# A nanobody against a STAS-like domain

A surface that mixes hydrocarbon with charge poses a problem of placement: a binder must cover the nonpolar side chains while leaving nearby charges access to water or a polar partner. The target here, a STAS-like domain-containing protein from Bacillales, offered such a surface, formed by a helical face and the neighbouring N-terminal strand. All structures and effects on binding described below were computed, not measured.

Target sequence: MVITVSVLDYVDSCYSNDDGAVVFEIIDSLLNKKNKVIVSFEGINSITSSFTNTAFVELIKKYDMDFVKQNLSFVKSNKAINQMIKSRFDFFSNNLQCV

Starting nanobody: QVQLVESGGGLVQAGGSLRLSCAVSGRTSIVKAVGWFRQAPGKEREFVAGIRRKTGKTYVADSAKGRFTISRDNAKNSVYLQMDSLKPEDTALYYCAAQLLNLDRYVYSEELYNYWGQGTQVTVSS

Backbone model:
Amino acid sequence: MVITVSVLDYVDSCYSNDDGAVVFEIIDSLLNKKNKVIVSFEGINSITSSFTNTAFVELIKKYDMDFVKQNLSFVKSNKAINQMIKSRFDFFSNNLQCV
Amino acid sequence: QVQLVESGGGLVQAGGSLRLSCAVSGRTSIVKAVGWFRQAPGKEREFVAGIRRKTGKTYVADSAKGRFTISRDNAKNSVYLQMDSLKPEDTALYYCAAQLLNLDRYVYSEELYNYWGQGTQVTVSS
């Protein structure tokens, strides 16, 4: 099933790790049930790296990049939000096992 | 994490009443709906009733309409199922569950409930 999740239904903003943890839990619960998830940023102007890492990069750690790209998408976004997500996904991919 | 604990089950004669309680704890702010489901021996689990946290809108399965009422006490983070005019067919293990999705059409779908209680037994004798 394809399910749309509006971020403002669950958090007031996309700033903190706590905000990210709430969004992660919602998405994770749906992906575990074999749903595809659409995340809507309607009403959100910007997101932080702290939020993005906690909400979305942690999903890549759990499900891998290919799975996330196939089963998670974003709507009602903007250029700043898209650039933040891409930046954090690229950073994670380029820095796997750097130690 | 969200935890749910059911209580109020028991043995009752046909035509009688019971009130089930569901105590919700943990990260309760993410819970958008609470639903009651039941499973009779040898049958699939089925939706009984649900309530939206924010609006208080209620949903009741056709088999329970007019007999069961769902309600919520926000101060206690609790949801109640008042079951009146009980029939032997209502005998089942009753579960409460928490849904994190904010769309009315999802209330009926047990696959979209993320956290479940352990259940409380309701037995209706004739």

Residues are numbered sequentially along each chain, without an antibody numbering scheme. The nanobody approached through its CDR1 and CDR3 loops. Each round applied one or more replacements to the incumbent, the best design up to that point.

## The borders of the site

Round 1 introduced N102H in CDR3, and the modelled interface deteriorated. The binder's Asn102 had rested against the target's Asp9, whereas the histidine variant could not be placed on the target with confidence. A bulkier ring may have been awkward here, but without a reliable pose that remained a guess.

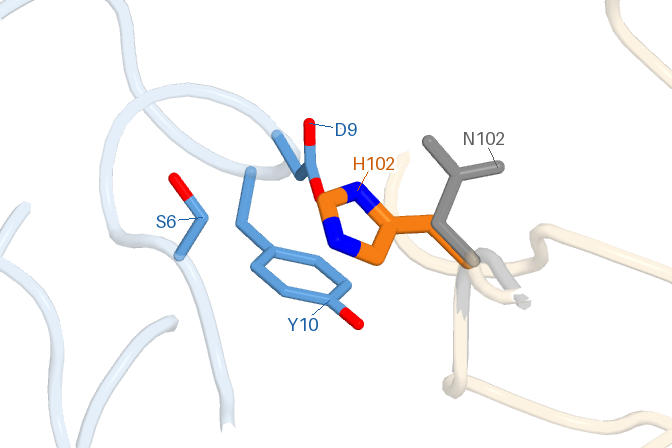
N102H, overlaid on the earlier design's pose near Ser6, Asp9 and Tyr10, with the old side chain in gray, the new one in orange and target residues in blue. The close-ups each come from a single predicted structure, whose polar contacts are dashed; a bond that most other predictions lack is treated as absent in the text.

In round 2, the CDR3 pair E111R/Y113V ranked worse. The binder's Glu111 and Tyr113 had both grazed the target's Lys33, and the variant had no dependable pose. Reversing a charge near a lysine could have caused repulsion, and losing an aromatic ring could have loosened the loop, but the two effects could not be separated.

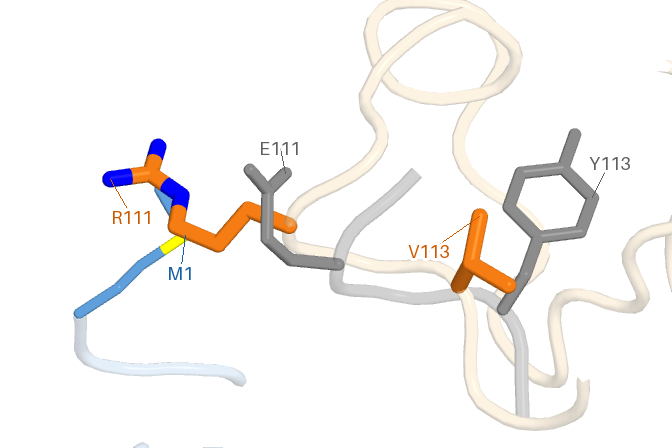
E111R/Y113V, shown with the target's Met1.

R27N, in CDR1, ranked below the incumbent in round 3. The binder's Arg27 had lain against the target's Val22 and formed a salt bridge with Glu25. Asparagine is short and neutral, poorly equipped for either role, which may explain why the pose became uncertain.

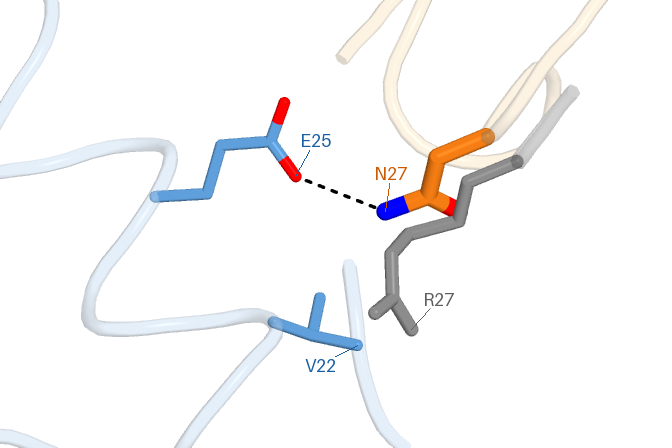
R27N beside the target's Val22 and Glu25.

With N114A in round 4, the modelled interface improved, and the variant became the incumbent. Asn114 in CDR3 had both packed against and hydrogen-bonded to the target's Ser29; alanine only brushed it. The binder's Asn102 also eased away from Asp9. These losses did not explain the gain, although an exposed hydrogen bond may be worth little when water can replace it.

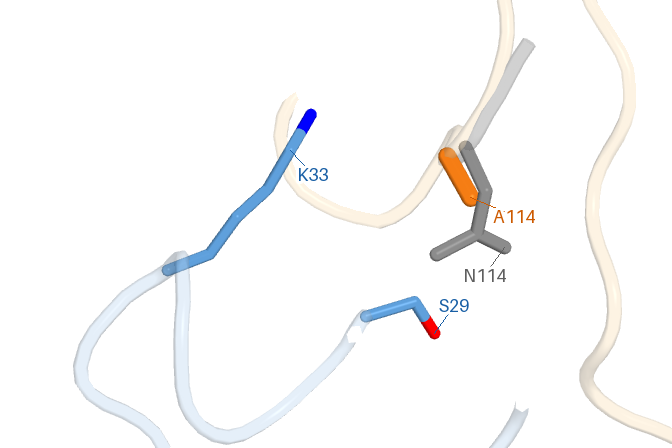
N114A near the target's Ser29 and Lys33.

## Along the CDR3 loop

Round 5 tested L100D, which ranked far worse. The binder's Leu100 had packed against the target's Ile26 while its backbone hydrogen-bonded to Tyr10. With aspartate, no trustworthy pose emerged. A carboxylate is costly to strip of water, and here it would presumably have faced a nonpolar side chain in an already acidic neighbourhood.

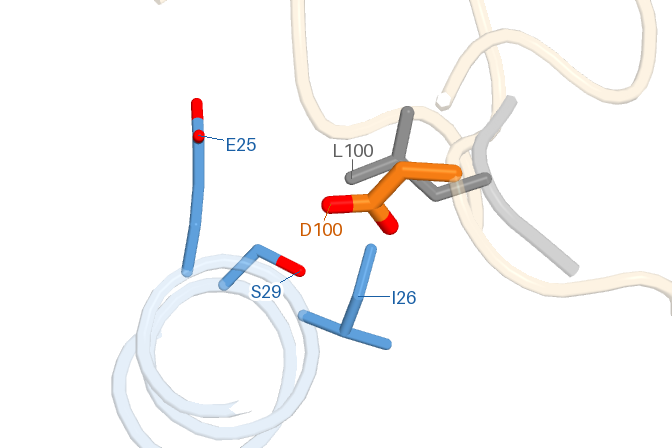
L100D, overlaid on the earlier design's pose near the target's Glu25, Ile26 and Ser29.

The modelled interface deteriorated with R105E in round 6. Neither arginine nor glutamate at this CDR3 position kept in contact with the target. Added negative charge may have been unwelcome near an acidic site, or the loop's internal interactions may have changed; the contacts gave no answer.

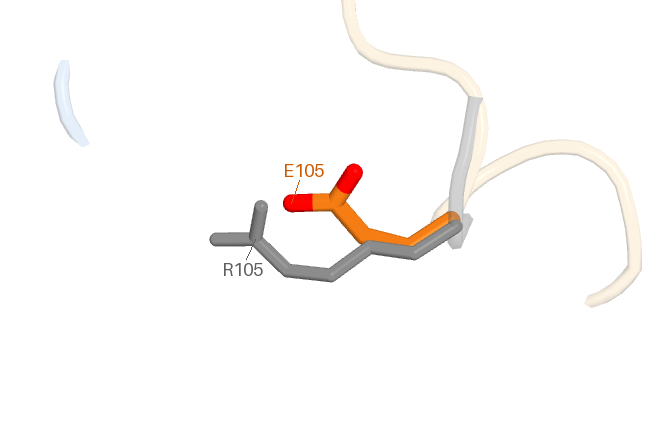
R105E, with no target residue close enough to be drawn.

Round 7 brought N102P and a large improvement in the modelled interface, so proline was carried forward alongside Ala114. Like the asparagine before it, Pro102 only skimmed the target's Asp9 and Tyr10, and the binder's Tyr106 actually lost its packing against Met1. The benefit was therefore probably conformational. Proline restricts the backbone and may have held CDR3 in a suitable shape, something the histidine tried earlier could not offer.

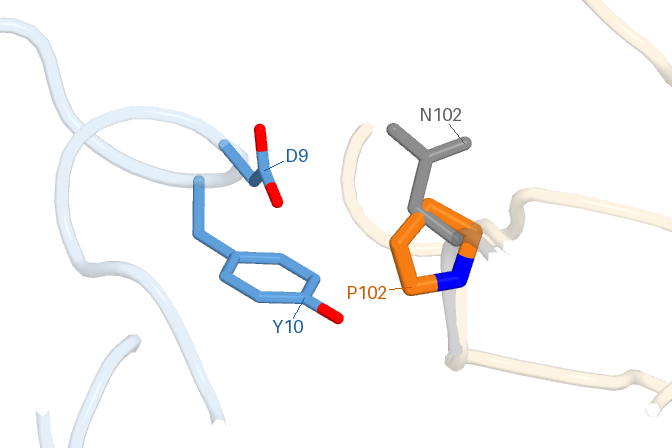
N102P next to the target's Asp9 and Tyr10.

## The CDR1 contact and the outlying loop positions

R27L ranked worse in round 8. Leucine preserved the binder's packing against the target's Val22 but could not form the salt bridge to Glu25, and in CDR3 Tyr106 lost its contact with the target's Ile3. Taken with the asparagine result, this suggested that nonpolar contact alone was insufficient. Arginine supplied both a hydrocarbon stem for the valine and a charged tip for the glutamate.

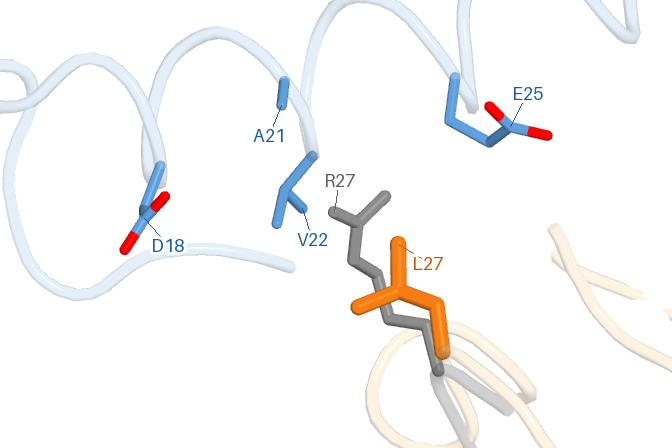
R27L among the target's Asp18, Ala21, Val22 and Glu25.

In round 9, V107I lengthened a CDR3 side chain by one carbon, and the modelled interface deteriorated. Neither residue engaged the target consistently, so the contacts left the result unexplained. The extra bulk may have disturbed packing within the nanobody.

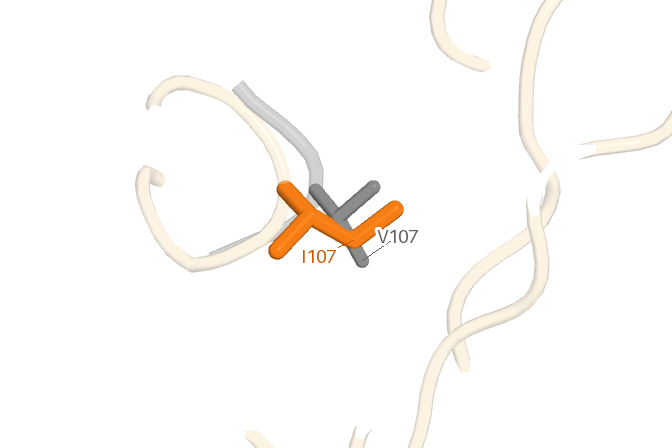
V107I, with no target residue within drawing range.

Round 10 made the CDR2 replacement R52N, and the ranking was essentially unchanged. The binder's position 52 had no lasting contact with the target in either form, consistent with its tolerating the loss of a charge. The incumbent, with Arg52, was retained.

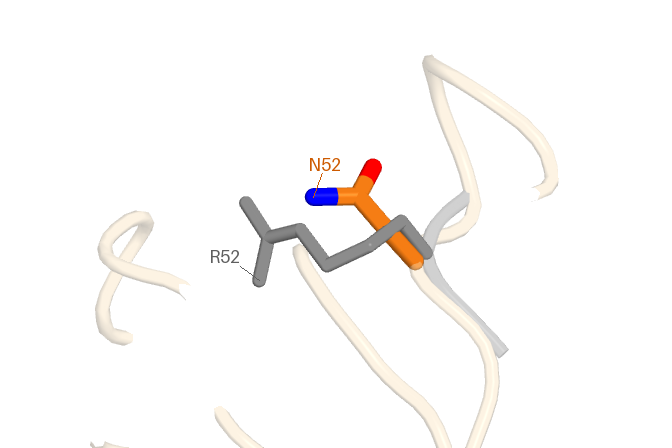
R52N, with no target residue near enough to appear.

The pair Y108R/E110P ranked far worse in round 11. Both CDR3 positions lacked stable contact with the target before and after, which pointed to an indirect effect. Exchanging a ring for a charge, or an acid for a backbone-restricting proline, could each have reshaped the loop, and this round alone could not distinguish them.

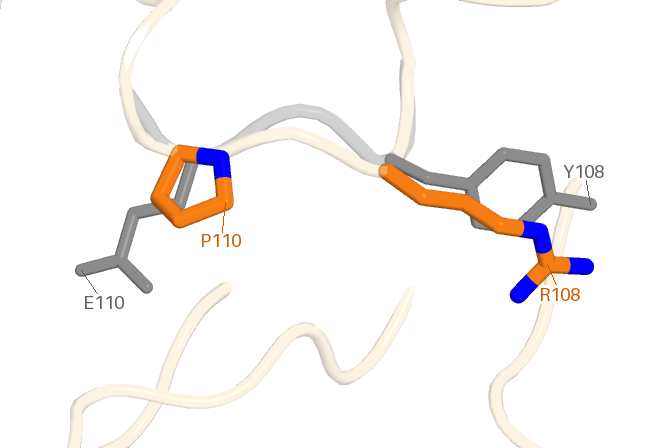
Y108R/E110P, with no target residue close enough to be shown.

Round 12 took Y108R by itself, and again the modelled interface deteriorated sharply. The arginine was thus sufficient for a large loss, while the effect of E110P remained unknown. Since neither side chain held a contact with the target, the binder's Tyr108 may have served as an internal support. Long CDR3 loops in nanobodies often fold back onto the framework through aromatic residues.

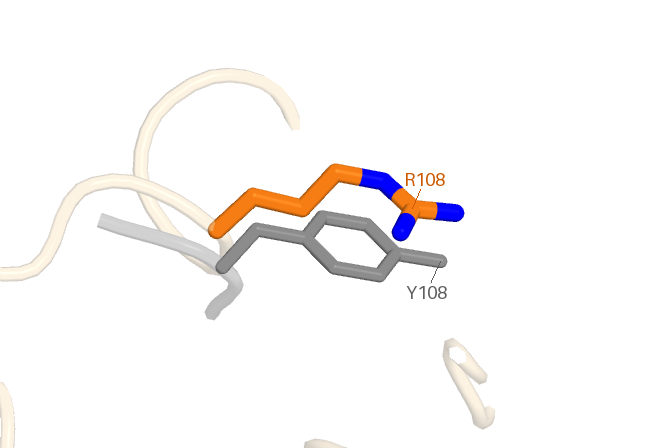
Y108R alone, with no target residue in range.

## The N-terminal strand and the helical face

In round 13, Q99L/L103E ranked better and joined Pro102 and Ala114 in the incumbent. The binder's position 99 made no persistent target contact as either glutamine or leucine. At position 103, where leucine had likewise made none, glutamate lightly touched the target's Thr4. A more nonpolar loop base or a more polar exposed position might have helped, but neither replacement was tested alone, and so faint a contact explained little.

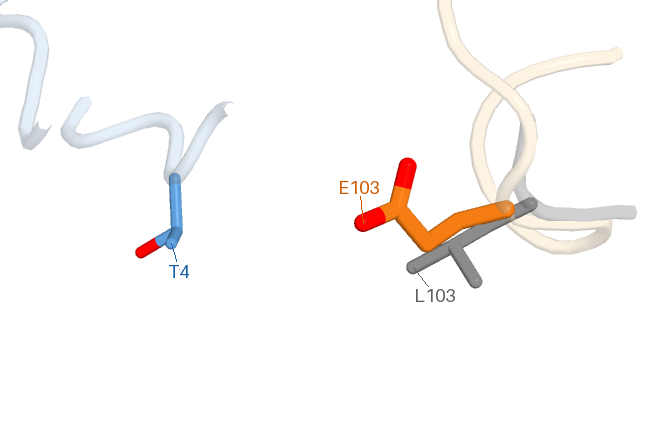
L103E near the target's Thr4.

L100V, in round 14, caused a large deterioration of the modelled interface. The binder's Val100 kept both the backbone hydrogen bond to the target's Tyr10 and the packing against Ile26, so the difference presumably lay in the quality of the fit. Valine is shorter than leucine and branches at the β-carbon, which could leave space unfilled or strain the loop.

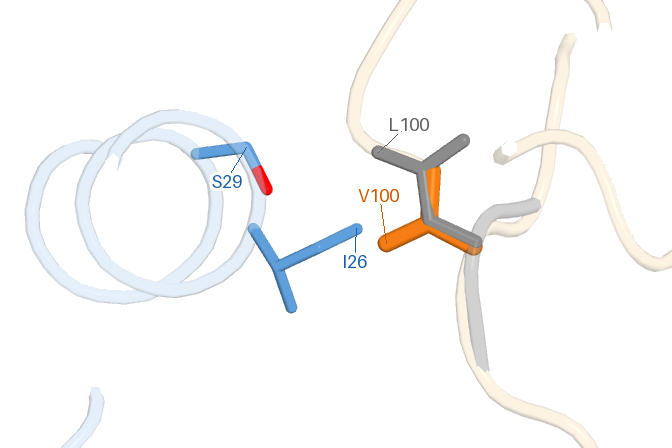
L100V facing the target's Ile26 and Ser29.

Round 15 combined L100I/L112Q, and the variant fell far below the incumbent in rank. The binder's Ile100 retained the contacts with the target's Tyr10 and Ile26. Leu112 had packed against the target's Met1 and Ile3, whereas glutamine merely grazed these, along with Leu30 and Asn35. The binder's Tyr106 also shifted its packing from Ile3 to Met1. A polar amide seemed ill suited to this hydrophobic patch, but isoleucine shares valine's β-branch, so either replacement could have been responsible.

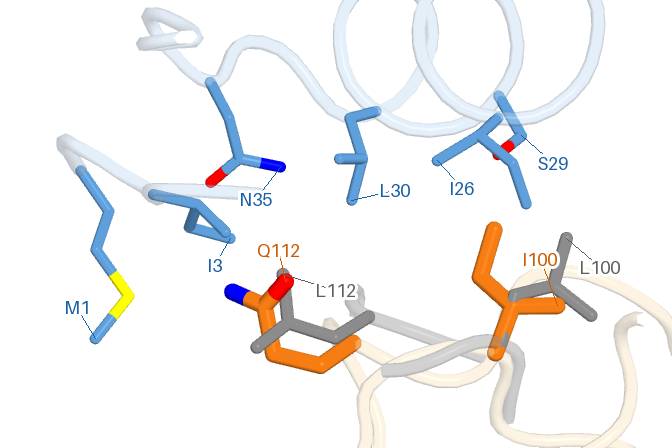
L100I/L112Q with the target's Met1, Ile3, Ile26, Ser29, Leu30 and Asn35.

Y115F ranked worse in round 16. The binder's Tyr115 had hydrogen-bonded to the target's Glu25, while phenylalanine, the same ring without the hydroxyl, made only glancing contact. The hydroxyl probably mattered as a donor to the carboxylate, a charged partner unlike the neutral Ser29 whose hydrogen bond had proved dispensable.

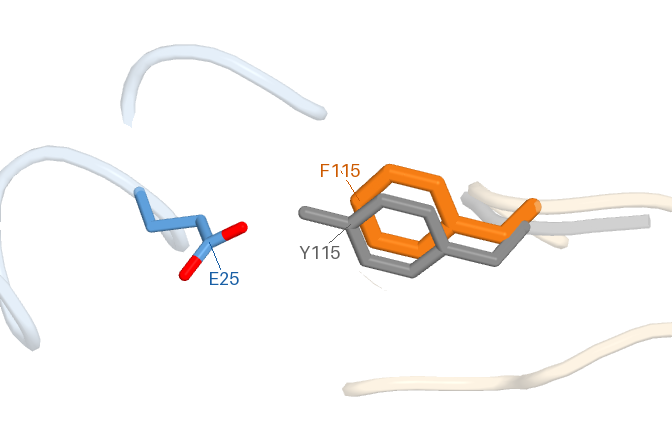
Y115F beside the target's Glu25.

With Y113A in round 17, the modelled interface deteriorated greatly. The binder's Tyr113 had only brushed the target's Lys33, and alanine even gained a backbone hydrogen bond to it. Elsewhere, however, the binder's Tyr106 lost its packing against Ile3, and Leu112 its packing against Met1. The ring may have braced CDR3 so that these residues reached the target, an interpretation also compatible with the earlier pair containing Y113V.

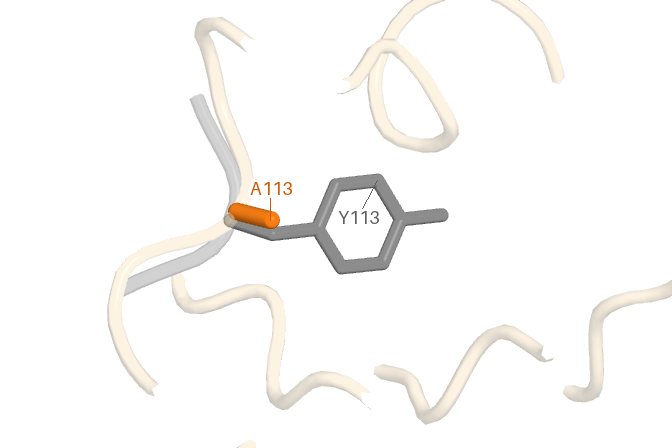
Y113A, with no target residue close enough to be drawn.

## What the site asked of a binder

The best design overall was the incumbent from round 13, carrying Q99L/N102P/L103E/N114A. It ranked far better than the starting nanobody, and its interface was predicted with confidence.

Final nanobody: QVQLVESGGGLVQAGGSLRLSCAVSGRTSIVKAVGWFRQAPGKEREFVAGIRRKTGKTYVADSAKGRFTISRDNAKNSVYLQMDSLKPEDTALYYCAALLLPEDRYVYSEELYAYWGQGTQVTVSS

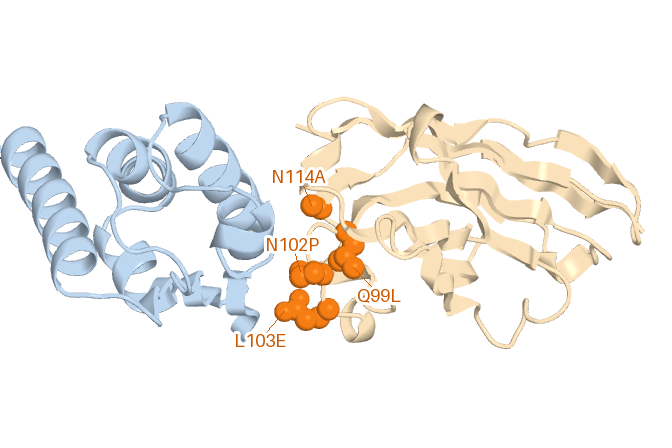
The whole final complex, with the target in pale blue, the binder in pale orange and the side chains that differ from the start as orange spheres.

The predictions favored nonpolar cover for the target's hydrophobic residues. The binder's Leu100 lay on Ile26, with a backbone hydrogen bond to Tyr10, and neither aspartate nor valine could stand in for it. Leu101 covered Ile3 and Leu30, Tyr106 met Ile3, Leu112 spanned Met1 and Ile3, and Ile30 lay against Tyr10, Glu25 and Ile26, although none of these residues was varied on its own.

At the acidic border, the models favored a long cation and hydrogen-bond donors. The binder's Arg27 formed salt bridges with Asp18 and Glu25 while packing on Val22, and Tyr115 offered its hydroxyl to Glu25. Two untested residues added to this border: the backbone of the binder's Gln1 also bonded to Glu25, and Lys32 bonded to the backbone of Asp9 while resting on Tyr10.

Around these contacts, the predictions favored a CDR3 with proline at 102, alanine at 114, tyrosines at 108 and 113, and Arg105 and Val107 left in place. They argued against shortening or charging Leu100, depriving Glu25 of its partners, or treating a loop residue as expendable merely because it made little contact with the target.